Recognition of the Exportin-2 N-terminal domain by a helical minibinder

A surface that mixes hydrocarbon with charge sets a binder two tasks: to shield the nonpolar side chains from water, and to leave the charged ones either solvated or paired. The importin N-terminal domain of Exportin-2 from Drosophila melanogaster posed this problem for a 78-residue minibinder, with helices on which aliphatic and aromatic residues lay beside lysine, arginine and aspartate. Every structure and outcome here reflects a computed view of the interface, not a laboratory measurement.

Target sequence: AEKLLESTELQQNYPILLLNLIDKAQMDMTTRVAGAIAFKNYIKRNWAAHLDSDGPDRIHESDRNTIKTLIVTLMLH

Starting binder: SKARVIEVAYEILSILENDDEEGKEGLGEKLADIIVNYDDDSEEGNMEFALFFVAFISGSREEIIQALRDYISFLKNN

Co-folded model of the target and the binder:
């Protein structure tokens, strides 16, 4: 069971689920804040890793583009 | 670096205040740049980022602009 929790972070869509959680007006602020912190940490671990030329890119290229597009889409609503 | 984060935050603020439609296409990348360059992992720093980010994602244009100004002020004072 504990190892399945770790696999949740590695699933495709995990950061997208966090963004939708943050945007959910009915969700209490404490949960939305926790989601924002989790998203920040996810991006720091996975987005910046490719700044080293051979660093692992743990975000699939299509997911990277989806995250960029979703951020803009949410902001414009 | 903090200096880079503040610089990017001002870029986003300018895009929103001027309704720069071309600039809006790059906002996702600029937000990622802030996150990548943010290096204050203290509880206070994380809370201030989280409050900014929630407003940034779910707020109106005016709420996002105010959240940016508040976050810049926080970064300059800390």
């Amino acid at each position: 069971a504990e190892k399945l929790l770790e696999s949740t972070e590695l699933q495709q869509n995990y950061p997208i689920l966090l963004l939708n959680l943050i945007d959910k007006a009915q969700m209490d602020m404490t949960t939305r804040v926790a989601g924002a912190i989790a998203f920040k940490n996810y991006i720091k671990r996975n987005w910046a890793a490719h700044l080293d030329s051979d660093g692992p890119d743990r975000i699939h290229e299509s997911d990277r583009n989806t995250i960029k597009t979703l951020i803009v889409t949410l902001m414009l609503h | 670096s903090k200096a880079r984060v503040i610089e990017v935050a001002y870029e986003i603020l300018s895009i929103l205040e001027n309704d720069d439609e071309e600039g809006k296409e790059g906002l996702g990348e600029k937000l990622a740049d802030i996150i990548v360059n943010y290096d204050d992992d203290s509880e206070e720093g994380n809370m201030e980022f989280a409050l900014f980010f929630v407003a940034f994602i779910s707020g109106s244009r005016e709420e996002i602009i105010q959240a940016l100004r508040d976050y810049i002020s926080f970064l300059k004072n800390n």

At the start, the binder's second helix lay against target residues including F39, I43, W47, I71 and M75, while its third covered the region around I22, V33 and A36. The connecting loop met the target's K40 and K44. Each mutant was made from the current lead, initially this starting design, and compared with it. All mutations were in the binder.

The first mutant combined L31I and I57V, and the predicted effect on binding was about neutral. In the second helix, I31 only grazed target I71, against which leucine had packed. In the third, V57 lost I71 but still reached target I22, D23 and L74. These small aliphatic changes appeared to be tolerated, but were not kept.

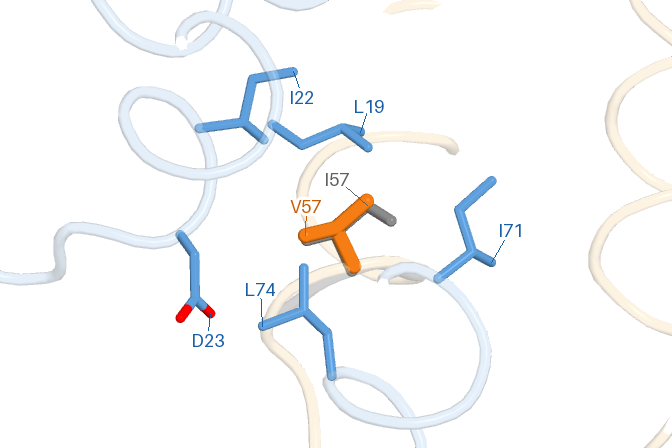
Binder mutation I57V is shown near target I22, D23, I71 and L74, with the old side chain gray, the new one orange and target residues blue. Here and below, any dashes link polar atoms that lie close in one sampled model; some don't hold up in repeat predictions, and the text doesn't count them.

With D39E and G59F, the modelled interaction suffered slightly. Either acid at loop position 39 made only glancing contact with target K44, and the new phenylalanine merely brushed target M29, R32 and M75. The ring may have added nonpolar surface without burying it. The starting design remained the current lead.

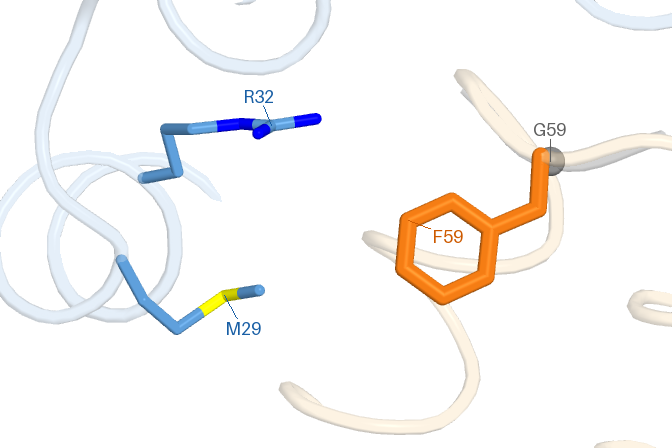
G59F is shown with target M29 and R32.

The mutant carrying L27F and A32I was predicted to grip the target more tightly. Both positions lay in the second helix. F27 rested on target M75 as leucine had, while I32 extended alanine's contact with target W47 to include I43 and I71. Better filling of this hydrophobic space was a plausible cause, although neither mutation was tested alone. Both were carried forward.

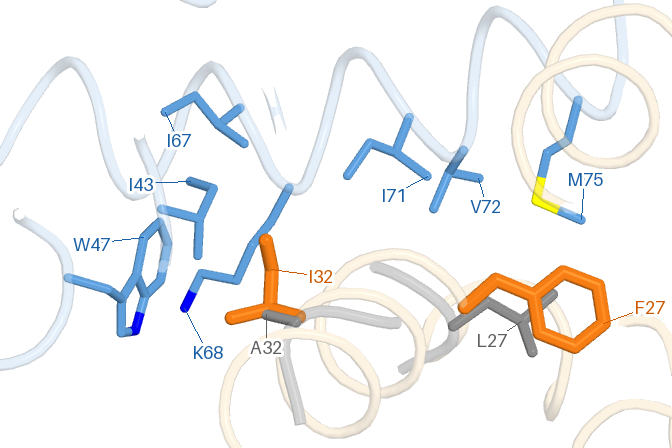
A32I and L27F are shown with target I43, W47, I71 and M75.

Relative to the current lead, V36L with F56M strengthened the computed association. Near the end of the second helix, L36 kept valine's contact with target W47 and also reached I43. In the third helix, M56 gave up most of phenylalanine's contact with target M75. Elsewhere, binder F27 gained target L76, binder I32 gained target F39, and binder I35 formed a backbone hydrogen bond with target K44. Closer seating of the second helix may have outweighed the loss, and this mutant became the current lead.

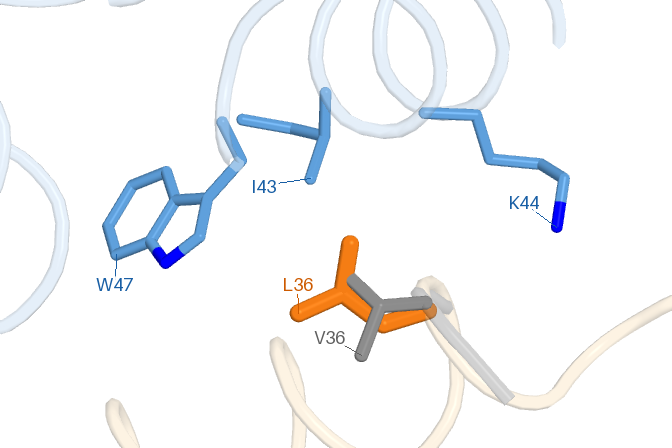
V36L is shown beside target I43, K44 and W47.

The expected effect of F27L and V54I on binding was essentially neutral. L27 held target M75 but let go of L76. In the third helix, I54 retained target I22 and R32 and traded M29 for V33, one nonpolar neighbor for another. Neither mutation was adopted.

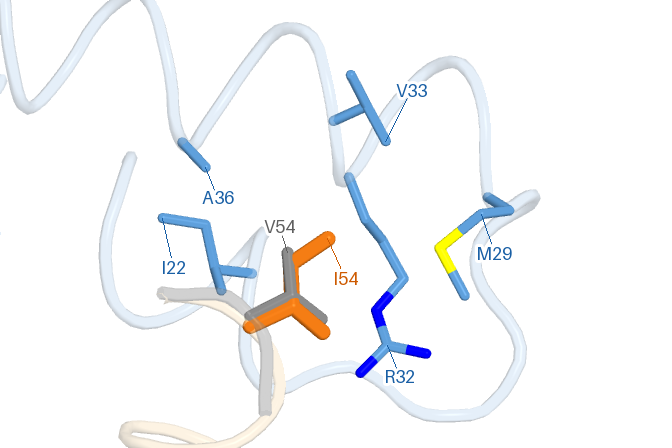
V54I is shown among target I22, M29, R32 and V33.

When L31Y and I32F were introduced, the predicted interaction suffered greatly. Y31 added target M75 to its contact with I71, and F32 exchanged target F39 for I67. Meanwhile, binder F27 and E29 lost their packing against target L76 and K68, respectively. The rings may have been too bulky for the helix to sit as before, and they were discarded.

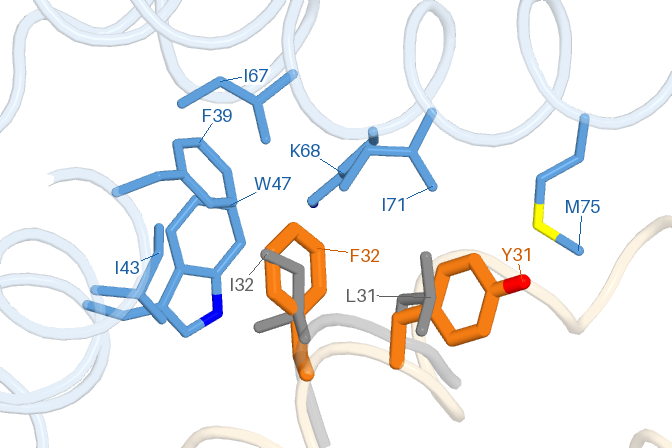
I32F and L31Y are shown with target F39, I43, W47, I67, I71 and M75.

The mutant with E25M and L36W had a slightly looser modelled grip. M25, early in the second helix, stayed peripheral like the glutamate, skimming target V72 and L76. W36 lay against target K44, W47 and A48 and made a backbone hydrogen bond to K44, but lost leucine's contact with I43. The broad indole perhaps fitted less snugly, and the current lead stood.

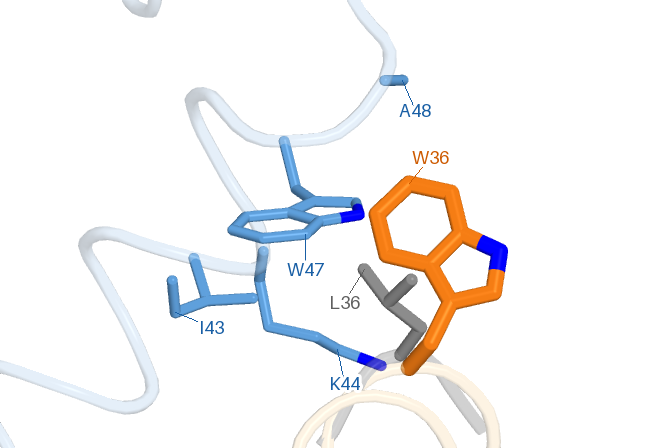
L36W is shown with target I43, K44, W47 and A48.

Relative to the current lead, L36W with V54Y greatly weakened the predicted association. Here W36 packed against target A48 and L51 in place of I43 and W47. Y54 kept valine's neighbors and hydrogen-bonded to target R32, but binder S58 lost its own bond to that arginine, and binder I57 lost target D23. Enlarging both helices' side chains at once probably disturbed the fit, and the pair was dropped.

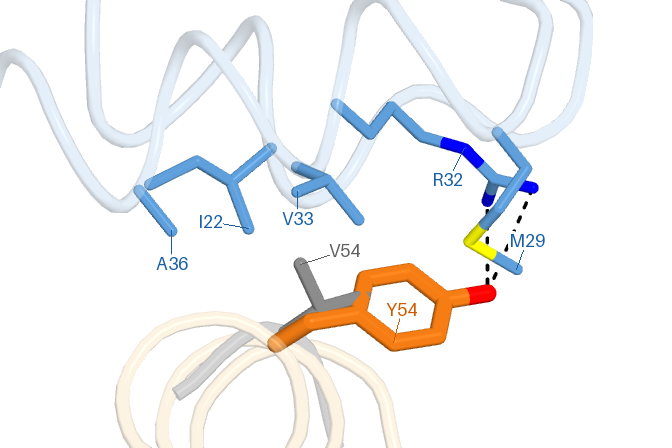
V54Y is shown among target I22, M29, R32 and V33.

L36A and N46D had a negative effect on computed binding. A36 made a backbone hydrogen bond to target K44 but no longer reached I43 or W47. In the third helix, D46 touched target I37 and replaced asparagine's hydrogen bond to K40 with a salt bridge. Ion pairs carry a desolvation cost, so this one may not have repaid the lost packing. The current lead was retained.

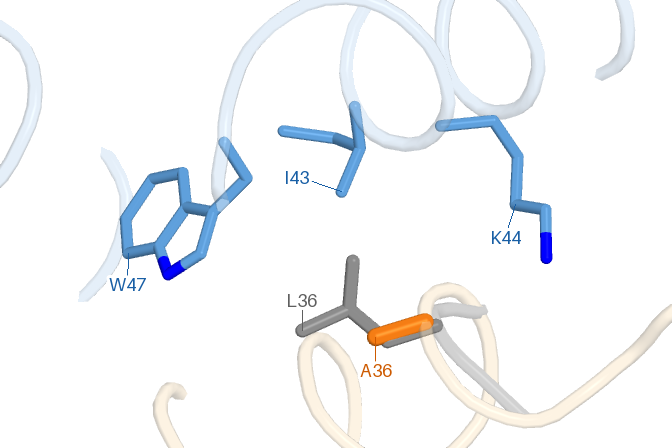
L36A is shown beside target I43, K44 and W47.

With Y38N and I64Q, the predicted interaction benefited. In the loop, N38 preserved tyrosine's packing against target K40 and its backbone hydrogen bond to K44. Next to it, binder D39 gained a salt bridge to target K44, and binder D40 a backbone hydrogen bond to target K40. In the fourth helix, Q64 replaced nonpolar contact with target M75 by a hydrogen bond to that residue's backbone. Either set of polar contacts could have contributed, and both mutations passed into the current lead.

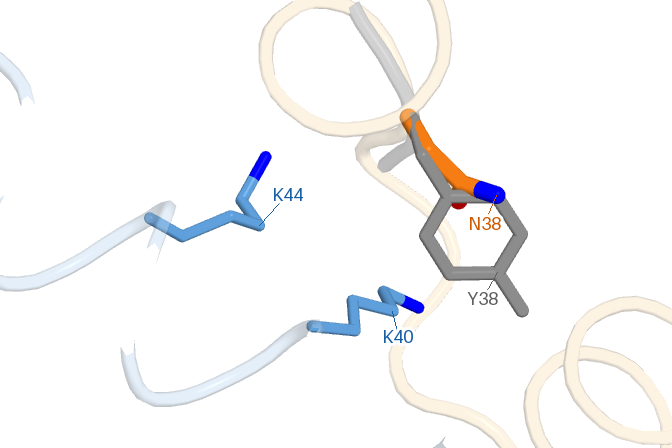
Y38N is shown with target K40 and K44.

The mutant bearing N38Q and I57S was expected to hold the target more loosely. Q38 kept the backbone bond to target K44 and hydrogen-bonded to K40 instead of packing against it. S57 bonded to target D23 but surrendered isoleucine's contacts with I22, I71 and L74. A small hydroxyl group was presumably poor cover for that hydrophobic patch. Neither mutation was kept.

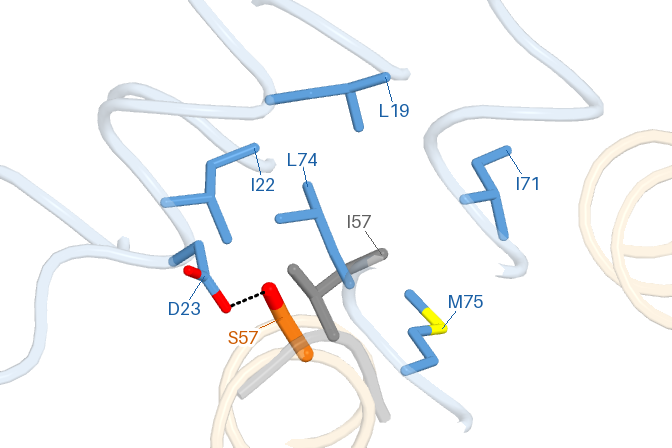
I57S is shown with target I22, D23, I71 and L74.

Relative to the current lead, I35D with F53A left the modelled association about the same. In the second helix, D35 stayed against target K40 and I43 but lost F39. In the third, A53 scarcely reached target I22 and A36, whereas phenylalanine had covered both, along with L19 and F39. Binder L36 gained contacts with target K44, A48 and L51, yet the contacts did not readily explain why so much lost packing was tolerated. The pair was not carried forward.

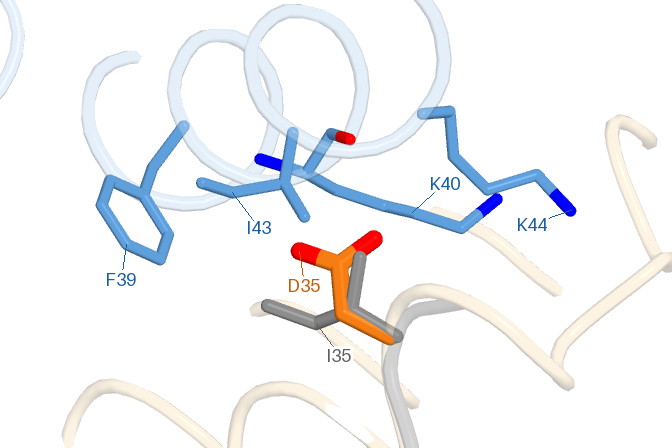
I35D is shown with target F39, K40, I43 and K44.

The effect of N38D and F49E on predicted binding was negative. E49, in the third helix, lay against target K40 as phenylalanine had and added a salt bridge. D38 kept its backbone bond to target K44 but lost K40, and binder D39 and D40 lost their links to these lysines. Extra negative charge may have unsettled an already acidic loop. The current lead stayed in place.

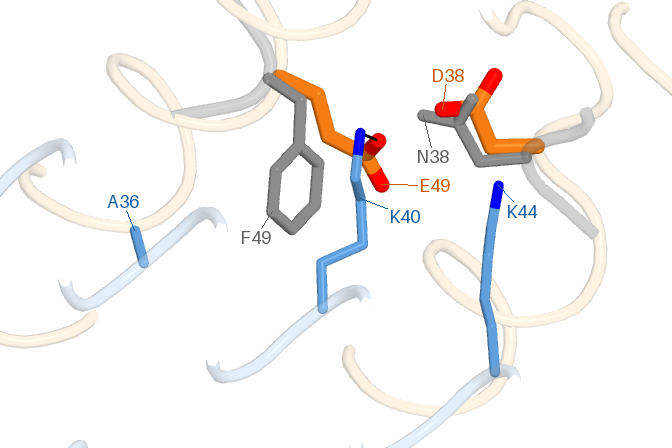
N38D and F49E are shown with target A36, K40 and K44.

F27L and V54I were tried again, now alongside N38 and Q64, and the computed interaction was largely unaffected. As before, L27 lost target L76, and I54 exchanged target M29 for V33. Binder N38 also slipped off target K40, without evident cost. The mutations were again set aside.

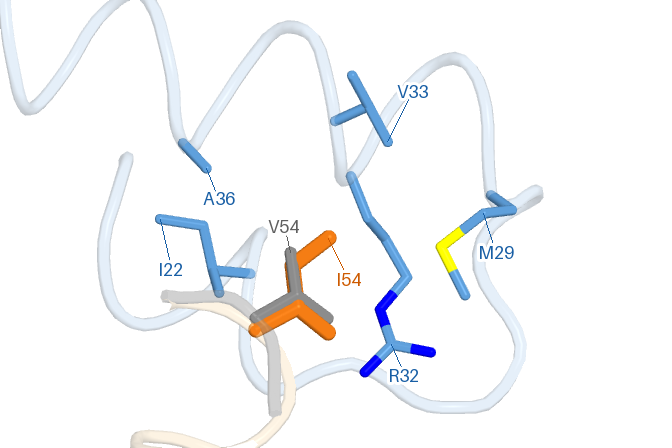
V54I is shown with target I22, M29, R32, V33 and A36.

The mutant with G28D and I32W had a far looser predicted grip. In the second helix, D28 pressed against target K68 and V72, which glycine had only skirted. W32 kept all of isoleucine's partners and added target I67, but binder L31 lost target M75 and binder L36 lost target W47. As with the mutant containing F32, crowding was a reasonable inference, though in both cases a nearby residue had also grown. The current lead was unchanged.

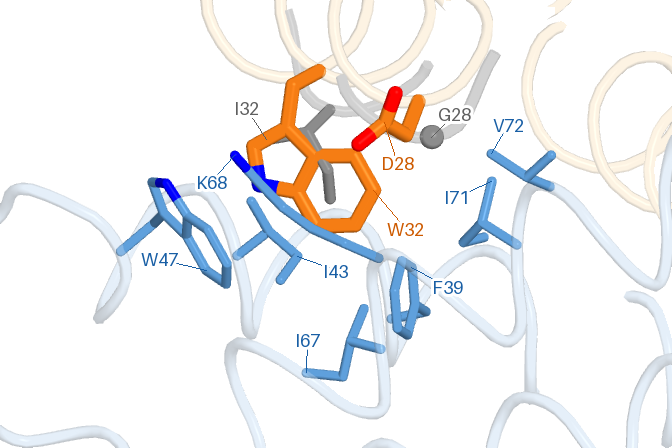
I32W and G28D are shown with target F39, I43, W47, I67, K68, I71 and V72.

Relative to the current lead, N38W with V54I weakened the modelled association. W38 reproduced asparagine's contacts with target K40 and K44, but binder D39 and D40 lost their polar links to those lysines. I54 again shifted from target M29 to V33. Because V54I had appeared in neutral mutants, the loop seemed the likelier source of the decline. Neither mutation was retained.

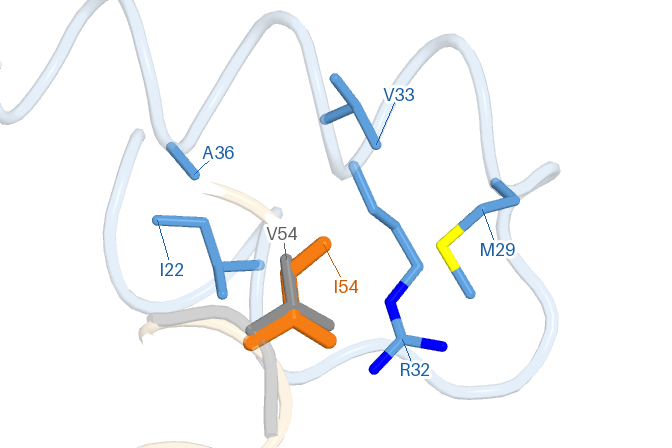
V54I is shown near target I22, M29, R32 and V33.

N38W paired with I57L had a negative effect on expected binding. L57 kept target I22, I71 and L74 but lost D23. W38 again preserved the contacts at its own position while those of binder D39 and D40 disappeared, supporting the idea that a large ring here altered how the loop met the lysines. This pair was also dropped.

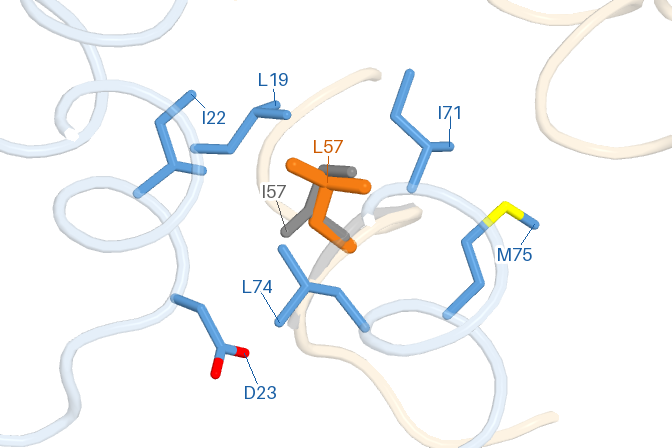
I57L is shown with target I22, D23, I71 and L74.

With I35V and V54I, the predicted interaction was little affected. The shorter V35 lost target F39 while holding K40 and I43, and I54 made its usual exchange of target M29 for V33. As with aspartate at position 35, reaching target F39 from there appeared dispensable. The current lead was kept.

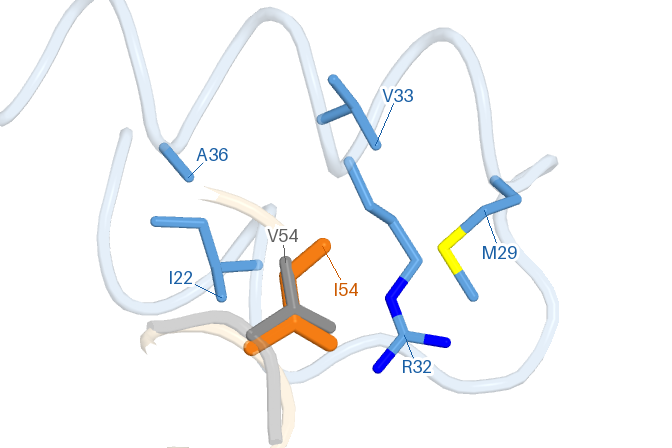
V54I is shown beside target I22, M29, R32, V33 and A36.

The best design overall carried L27F, A32I, V36L, Y38N, F56M and I64Q. It was predicted to bind far better than the starting design, and its interface was modelled with confidence.

Final binder: SKARVIEVAYEILSILENDDEEGKEGFGEKLIDIILNNDDDSEEGNMEFALFFVAMISGSREEQIQALRDYISFLKNN

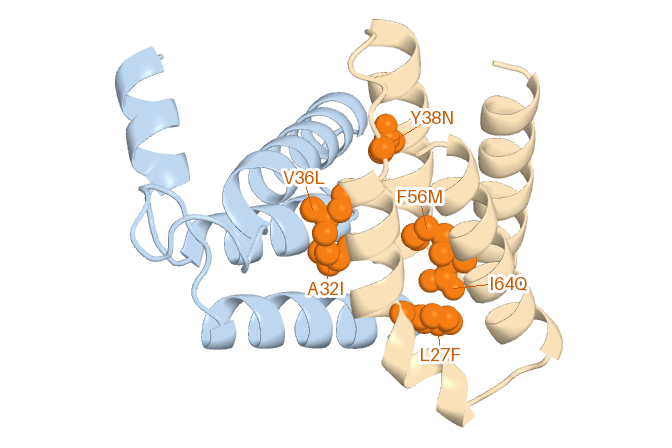
The final complex is shown with the target pale blue, the binder pale orange and the side chains that differ from the start as orange spheres.

Taken together, the predictions favored medium-sized aliphatic side chains on the target's hydrophobic patches: isoleucine at binder position 32 against target F39, I43, W47 and I71, leucine at 36 against target I43 and W47, and isoleucine or valine at 57 against target I22 and L74. At the target's K40 and K44, they favored a small, neutral asparagine at 38, with binder D39 and D40 supplying polar contacts. The same gain included a glutamine at 64 bonded to the backbone of target M75. Position 27 accepted phenylalanine or leucine and position 54 valine or isoleucine, while 35 and 53 were more permissive than their contacts suggested.

Since mutations came in pairs, the preference at any single position remained an inference. With that reservation, the predictions argued against aromatic bulk at 32, 36 and 54, tryptophan at 38, truncation to alanine at 36 or serine at 57, and added acids at 38 and 49 together. They favored an extra hydrogen bond or salt bridge only where the central hydrophobic packing and the loop's links to the lysines were preserved.